An aspartate stands out at this site, projecting from a helix beside a patch of hydrophobic side chains and flanked by arginines from the binder. It belongs to an XRE family transcriptional regulator from Pseudomonadota, the target of this ranked series of nanobody variants. Both the structures and the effect of each mutation are computed predictions, and nothing here is measured.

Target sequence: MFKNGMRPVHPGEVLREDFQSEMGFSAAALARALNVSTPTVNNILLERGGVSADMALRLAICLDTTPEFWLNLQTAYELRKAEQEHGDEIAAAVHRLVA

Starting nanobody, numbered sequentially along the chain: EVQLVESGGGLVQPGGSLRLSCAASGRPLFLYVIAWYRQAPGKGRELVAGINVARDIEYADSVKGRFTISRDNAKNTLYLQMNSLRPEDTAVYYCVAASNFPALLFGFREESMDYWGQGTLVTVSS

Predicted structure:
């Protein structure tokens, strides 16, 4: 069984705590480098919105990562959140499909 | 790709302390799920301690309260402070890293660890 007991980690937390902390950039500076608006960046940093595929490509170029680094963070966050919020309900309602 | 080089192993008496270091190069450690594994003679590898990309830390029950894992991003180095050492802590200690999605979902599983250091021997003996 592959259930993960760890807390959900939003990509914005990683962006703030590791990249922004280490590199010292402002939201405005990052927005300019990404060629997006400052509110777009702030939504991610404040965990109000996720990282899209388009944004993952931009972040990868900008911060010298892979796009998959960001998309994997986003997917893990969404899966862990769904498990915490609806996991018991889903497990009670959904049955293995028997062939 | 990230390269990992351990140091700080050696011979120490029971009750003593050692600090292991893992110097990383090529890529920043904070991009990875990172951990210390150990392998005692004739035994399998086991997790000692790990740090995920969200800075959550896990310790093996056998080392809780005695060992402390830490990461210094500025030096790109992972540490393991080992206190109150016991003969059963004798092992080769490995610094390991994973950049793979399964490590983010399933934690510090050995099969998720893509990068391994050469290992450093810790011997705890009278």
């Amino acid at each position: 069984m592959f259930k993960n007991g760890m807390r959900p980690v939003h990509p914005g937390e990683v962006l703030r705590e590791d990249f922004q902390s280490e590199m010292g950039f402002s939201a405005a500076a990052l927005a300019r480098a990404l060629n997006v608006s400052t509110p777009t960046v702030n939504n991610i940093l404040l965990e109000r919105g996720g990282v899209s595929a388009d944004m993952a490509l931009r972040l990868a170029i900008c911060l010298d990562t892979t796009p998959e680094f960001w998309l994997n963070l986003q997917t893990a966050y969404e899966l862990r959140k769904a498990e915490q919020e609806h996991g018991d309900e889903i497990a009670a309602a959904v049955h293995r499909l028997v062939a | 790709e990230v390269q990992l080089v351990e140091s700080g192993g050696g011979l120490v008496q029971p009750g003593g302390s050692l600090r292991l270091s893992c110097a990383a190069s090529g890529r920043p450690l904070f991009l990875y799920v990172i951990a210390w594994y150990r392998q005692a003679p004739g035994k399998g590898r086991e997790l000692v301690a790990g740090i995920n990309v969200a800075r959550d830390i896990e310790y093996a029950d056998s080392v809780k309260g005695r060992f402390t894992i830490s990461r210094d991003n500025a030096k790109n180095t992972l540490y393991l402070q080992m206190n109150s050492l016991r003969p059963e802590d004798t092992a080769v200690y490995y610094c390991v890293a994973a950049s793979n999605f399964p490590a983010l979902l399933f934690g510090f599983r050995e099969e998720s660890m893509d990068y391994w250091g050469q290992g450093t021997l810790v011997t705890v003996s009278s």

The aspartate is the target's Asp18, which forms salt bridges with the binder's Arg55 in CDR2 and Arg71 in the framework. CDR1 covers the target's Phe19 and Phe69, CDR2 meets its Met6 and Val9, and CDR3 lies along the helix bearing its Asn72 through Leu79. Every mutation is made in the binder, starting from the best design so far, the incumbent.

## Design 1: CDR3 phenylalanines

Carrying Phe101Tyr + Phe106Leu, the nanobody is predicted to bind worse than the start, which remains the incumbent. The binder's Phe101 rests on the target's Asn72, Thr75 and Ala76, while Phe106 only grazes the target's Asn4. The variant cannot be placed with confidence. Burying a new hydroxyl against the helix may be costly, but the two mutations are not separated.

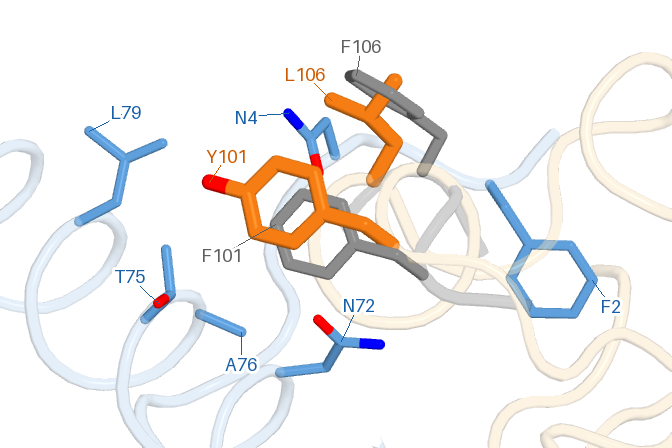
Phe101Tyr + Phe106Leu, with old side chains in gray, new ones in orange, and target residues including Asn4, Asn72, Thr75 and Ala76 in blue. Here and below, any dashes link polar atoms that lie close in one sampled model; the discussion ignores those that don't recur across predictions.

## Design 2: Positions 55 and 104

The binding prediction for Arg55Lys + Leu104Ile is a loss, and neither is kept. Besides its salt bridge, the binder's Arg55 hydrogen-bonds to the backbone of the target's Glu17. In CDR3, Leu104 sits against the target's Leu73 and Ala76, and its backbone bonds to the target's Asn4. Lysine keeps the charge without arginine's broad hydrogen-bonding head, and isoleucine branches closer to the backbone. Either could spoil the fit, and there is no reliable pose to tell us which.

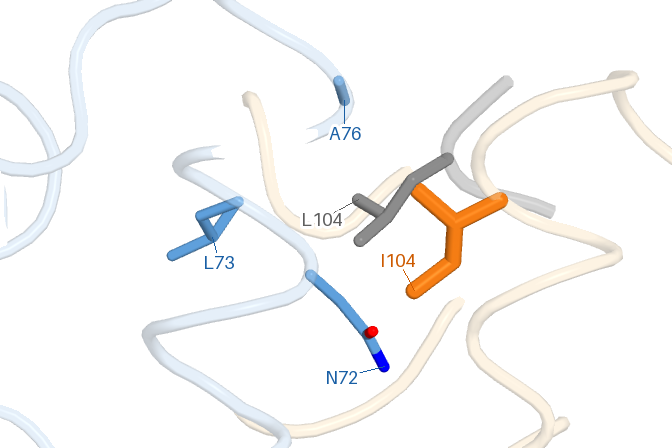
Leu104Ile beside the target's Asn72, Leu73 and Ala76.

## Design 3: Serine at 105

The computed change in binding for Leu105Ser is an increase, making this the incumbent. The CDR3 leucine lies on the target's Ala76 and Leu79, with a backbone hydrogen bond to Asn4, whereas serine has no lasting contact.

The whole nanobody shifts. Its Val53 now meets the target's Phe69, its Asp56 meets Met6, and its framework Asn73 hydrogen-bonds to Asp18. In exchange, its Arg55 lets go of the target's Glu17 backbone, its Asp56 of Arg7, and its Phe101 of Thr75. The leucine may have been holding the binder in a less favorable position, so a residue that makes contacts is not necessarily helping.

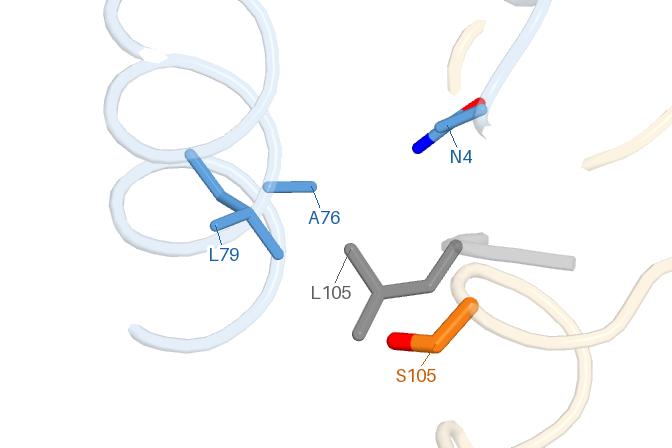
Leu105Ser with the target's Asn4, Ala76 and Leu79.

## Design 4: Isoleucine at 31

Once Leu31Ile is in the sequence, affinity is expected to be far lower, and the incumbent stands. Leu31 of CDR1 nestles against the target's Phe19 and Phe69, and with isoleucine no trustworthy pose emerges. Since the two side chains match in size and are similarly hydrophobic, these rings probably select for shape, favoring leucine's more distant fork.

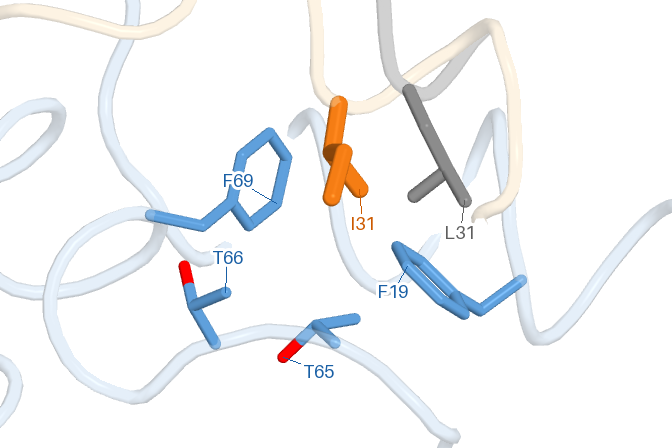
Leu31Ile among the target's Phe19, Thr65, Thr66 and Phe69.

## Design 5: A CDR1 pair

Carrying Arg27Asn + Phe30Tyr, the nanobody is predicted to bind far worse than the incumbent, so both are dropped. The binder's Arg27 makes a salt bridge to the target's Asp64 and hydrogen-bonds to its backbone, while Phe30 leans on the target's Asp18 and Phe19. A short, neutral asparagine cannot replace that salt bridge, and tyrosine's hydroxyl may crowd the packing. The variant's placement is uncertain, and the loss could come from either mutation or both.

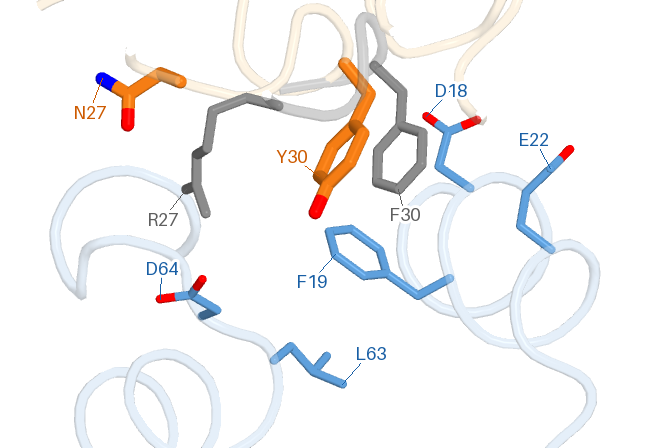
Arg27Asn + Phe30Tyr with the target's Asp18, Phe19, Glu22 and Asp64.

## Design 6: Two prolines

For Val53Pro + Phe106Pro, the predicted result is a gain in binding, and the pair joins the incumbent. In CDR2, Pro53 rests on the target's Phe69 just as valine does, while CDR3 position 106 has no steady partner before or after. Elsewhere, the binder's Phe101 picks up the target's Leu73, and its Ala103 settles onto Asn72 and Thr75. Proline rings sit well against aromatic faces and also restrain loops, so either mutation could contribute.

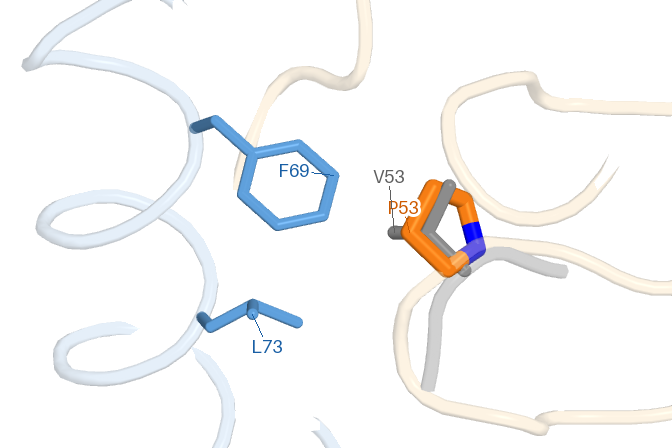
Val53Pro next to the target's Phe69 and Leu73.

## Design 7: Positions 106 and 108

The modelled change in binding for Pro106Thr + Phe108Gln is essentially nil, and the incumbent stays. Neither CDR3 position holds the target before or after, since the binder's Phe108 has by now left its starting contact with the target's Met6. That Pro106 can go so cheaply hints that Pro53 matters more in the previous pair.

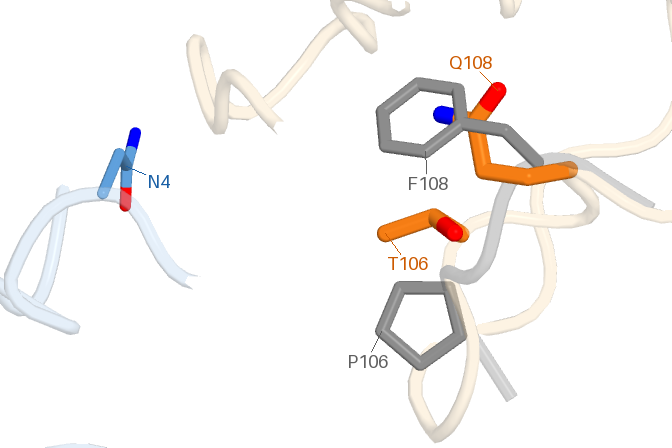
Pro106Thr + Phe108Gln near the target's Asn4.

## Design 8: A CDR2 pair

With Pro53Val + Ile57Ser in the sequence, predicted affinity is far lower, and the pair is discarded. Valine fails to keep proline's contact with the target's Phe69 and only brushes its Met6, Val9, Val14 and Leu73, while the binder's Phe101 gains a contact with that ring. This again suggests a role for Pro53. However, although neither residue at binder position 57 engages the target, Ile57 might support the loop from within.

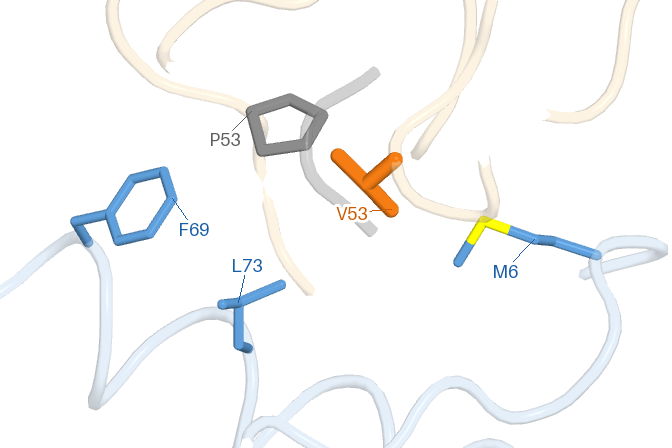
Pro53Val with the target's Met6, Phe69 and Leu73.

## Design 9: Serine at 30

Carrying Phe30Ser, the nanobody is expected to bind worse, so the incumbent keeps its CDR1 phenylalanine. Serine still touches the target's Asp18 but no longer reaches Phe19. The missing ring-to-ring packing is the likely cost.

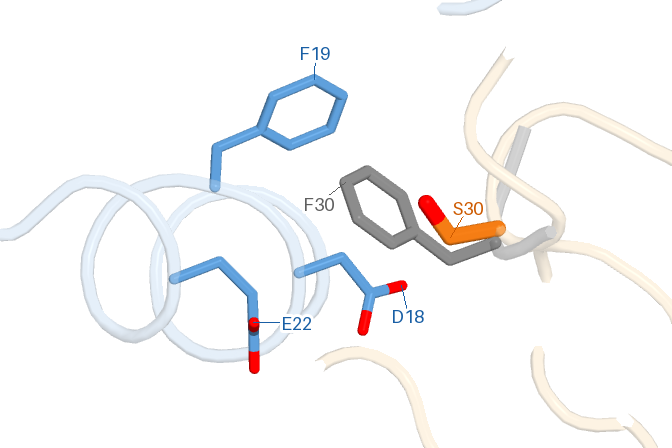
Phe30Ser facing the target's Asp18, Phe19 and Glu22.

## Design 10: Leucine at 107

The binding prediction for Gly107Leu is no real change, and it is not carried forward. Neither residue makes a persistent contact from this part of CDR3, so the added hydrophobic bulk apparently finds nothing on the target to bury.

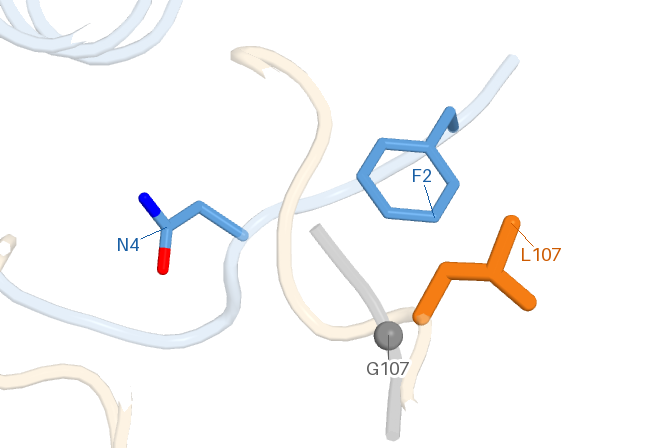
Gly107Leu near the target's Phe2 and Asn4.

## Design 11: Positions 104 and 106

The computed effect of Leu104Gly + Pro106Tyr on binding is negligible, leaving the incumbent in place. The binder's Leu104 now lies against the target's Leu79, which glycine scarcely reaches, and Tyr106 just skims the target's Asn4. Unless the two CDR3 mutations offset each other, the leucine's contact is worth little in this pose.

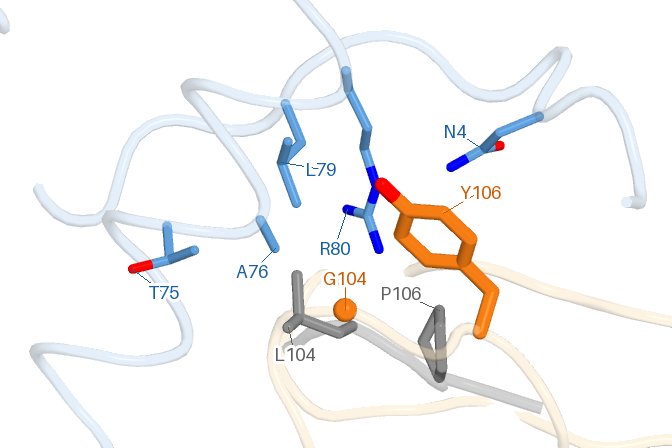
Leu104Gly + Pro106Tyr with target residues including Asn4, Ala76 and Leu79.

## Design 12: Positions 104 and 105

Once Leu104Gly + Ser105Glu is in the sequence, predicted affinity is higher, and this becomes the incumbent. Gly104 gives up the contact with the target's Leu79, and Glu105, like serine, has no stable partner, so the contacts do not explain the gain. Comparison with the previous design points toward the glutamate, although it is not tested without the glycine.

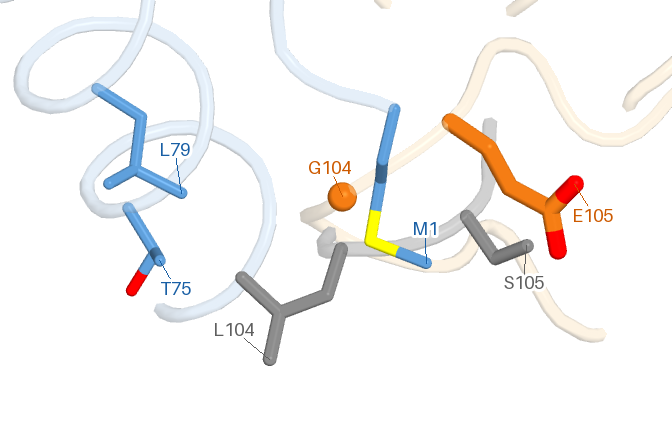
Leu104Gly + Ser105Glu with the target's Met1, Thr75 and Leu79.

## Design 13: Glutamate at 53

Carrying Pro53Glu, the nanobody is predicted to bind far worse, and proline stays. Glutamate still lies against the target's Phe69, but over in CDR3 the binder's Ala103 loses the target's Asn72. A contact can persist with unsuitable chemistry: a carboxylate pressed against a phenyl ring probably sheds water for little return, and CDR2 also loses proline's restraint.

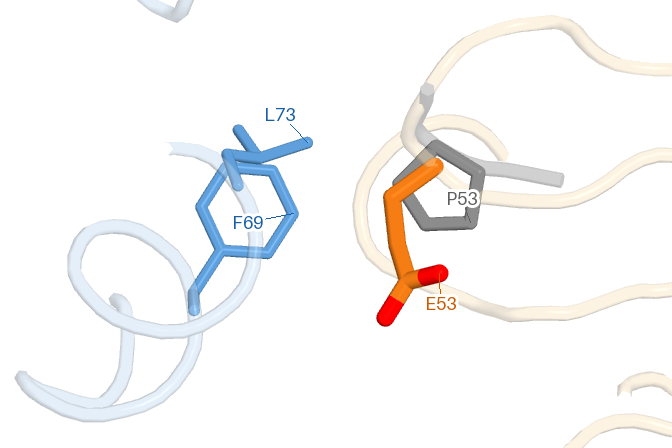
Pro53Glu beside the target's Phe69 and Leu73.

## Design 14: Isoleucine at 29

For Leu29Ile, the prediction is about the same binding, and the incumbent is retained. Neither side chain engages the target from this CDR1 position. The same substitution is very costly at binder position 31, presumably because there the side chain has to match the target's surface.

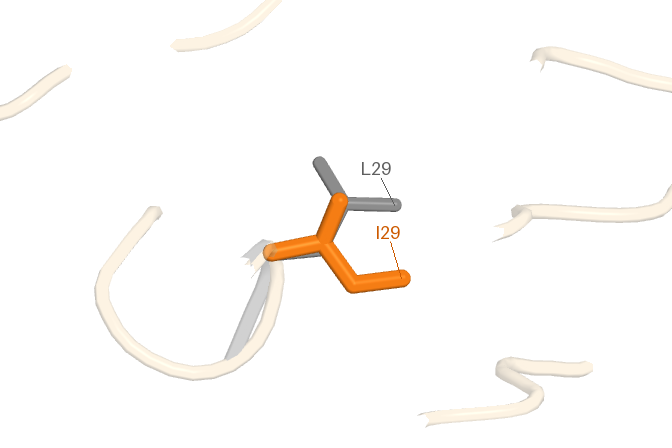
Leu29Ile, with no target residue near enough to draw.

## Design 15: Tyrosine at 56

Modelled binding is essentially unchanged by Asp56Tyr, which is not adopted. In the incumbent, Asp56 of CDR2 touches the target's Met6 and forms a salt bridge with its Arg80. Tyrosine keeps only the methionine contact. Either the salt bridge adds little, as is common when water competes for the charges, or the ring's packing makes up for it.

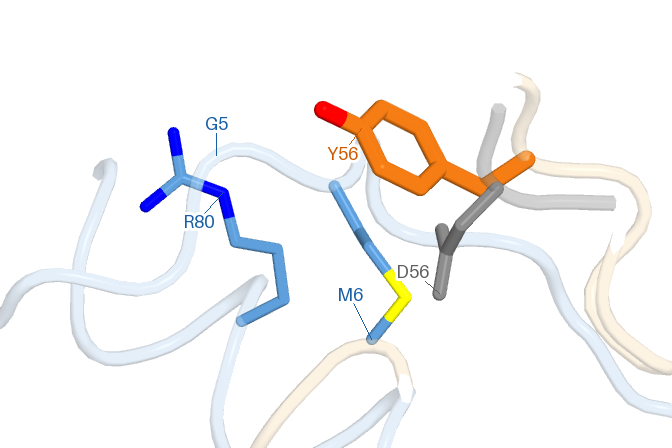
Asp56Tyr with the target's Gly5, Met6 and Arg80.

## Design 16: Aspartate at 53

With Pro53Asp in place, affinity is expected to be far lower, and the incumbent again keeps its proline against the target's Phe69. The variant yields no dependable pose, so its contacts cannot be read. Taken with the glutamate result, it suggests that this hydrophobic spot tolerates an acid poorly at either length.

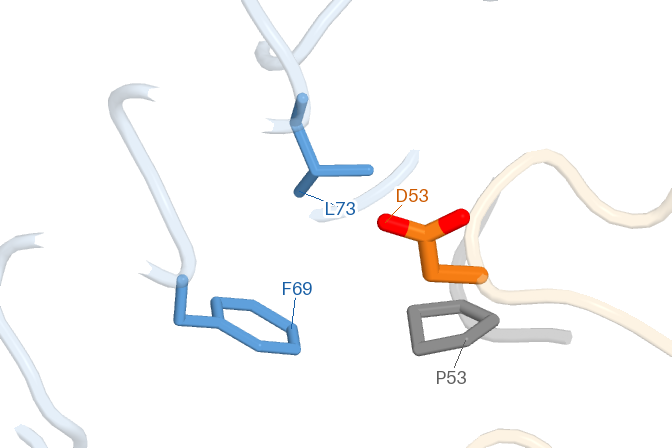
Pro53Asp laid onto the incumbent's pose, with the target's Phe69 and Leu73.

## Design 17: Phenylalanine at 103

Carrying Ala103Phe, the nanobody is predicted to bind worse than the incumbent, so alanine remains. Its methyl group fits against the target's Asn72 and Thr75, whereas phenylalanine keeps only Thr75. CDR3 probably runs too close to the helix here to accommodate a ring.

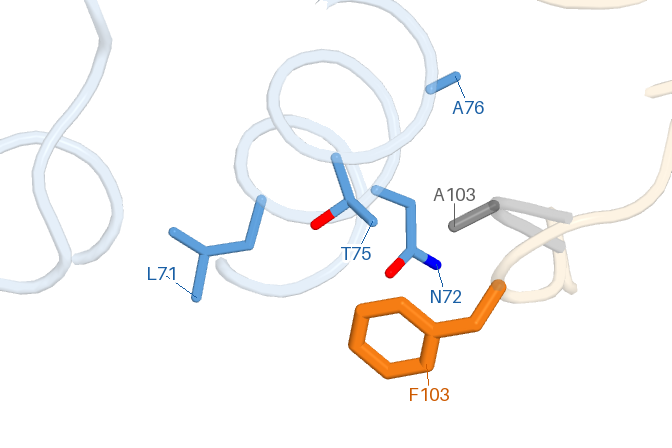
Ala103Phe against the target's Leu71, Asn72, Thr75 and Ala76.

## Design 18: Isoleucine at 54

The binding prediction for Ala54Ile is a gain, and it enters the incumbent. Ala54 of CDR2 makes only glancing contact with the target's Val9, Leu73 and Arg80, while isoleucine rests properly on Val9. The binder's Ala103 also gains the target's Ala76, though its Phe101 stops packing against Asn72. The larger side chain seems to fill hydrophobic space that alanine leaves empty.

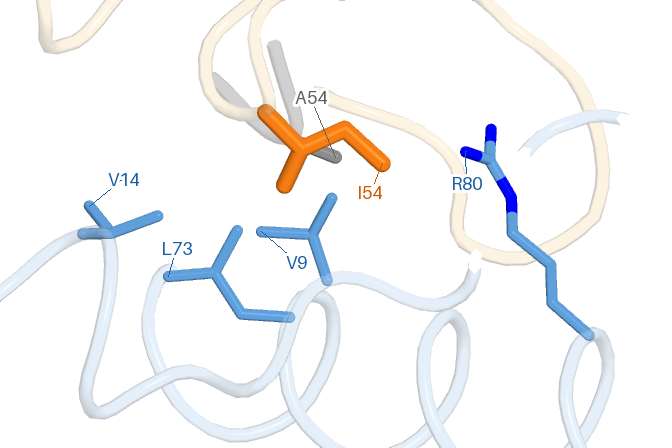
Ala54Ile among the target's Val9, Val14, Leu73 and Arg80.

## What this target wants

The last incumbent is the best design overall. It differs from the start by Val53Pro + Ala54Ile + Leu104Gly + Leu105Glu + Phe106Pro and is predicted to bind far better, with a confidently modelled interface.

Final sequence: EVQLVESGGGLVQPGGSLRLSCAASGRPLFLYVIAWYRQAPGKGRELVAGINPIRDIEYADSVKGRFTISRDNAKNTLYLQMNSLRPEDTAVYYCVAASNFPAGEPGFREESMDYWGQGTLVTVSS

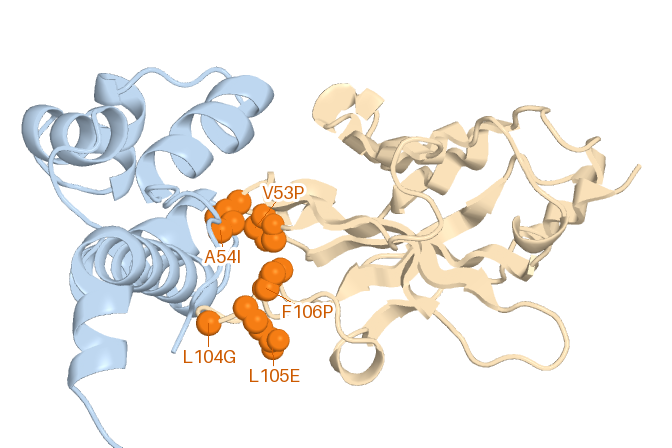
The whole final complex, with the target in pale blue, the binder in pale orange, and side chains that differ from the start as orange spheres.

The predictions favor closely fitted nonpolar side chains over the target's hydrophobic patch. The binder's Phe30 and Leu31 cover the target's Phe19, its Leu31 and Pro53 cover Phe69, and its Ile54 reaches Val9. In CDR3, they favor keeping Phe101 against the target's Leu73 and Ala76, with a small Ala103 alongside on the same helix.

Polar contacts border this patch. The binder's Arg27 pairs with the target's Asp64, its Arg55, Arg71 and Asn73 converge on Asp18, and its Asn100 and Phe101 backbone hydrogen-bond to Asn72. These look worth preserving, though none is tested in isolation.

The models disfavor acids at binder position 53, isoleucine at 31, serine at 30 and a bulky ring at 103. They show no need for large hydrophobic residues from 104 to 108, and prefer a polar residue to leucine at 105. Added bulk is favored at 54, where a small side chain falls just short of a hydrophobic surface.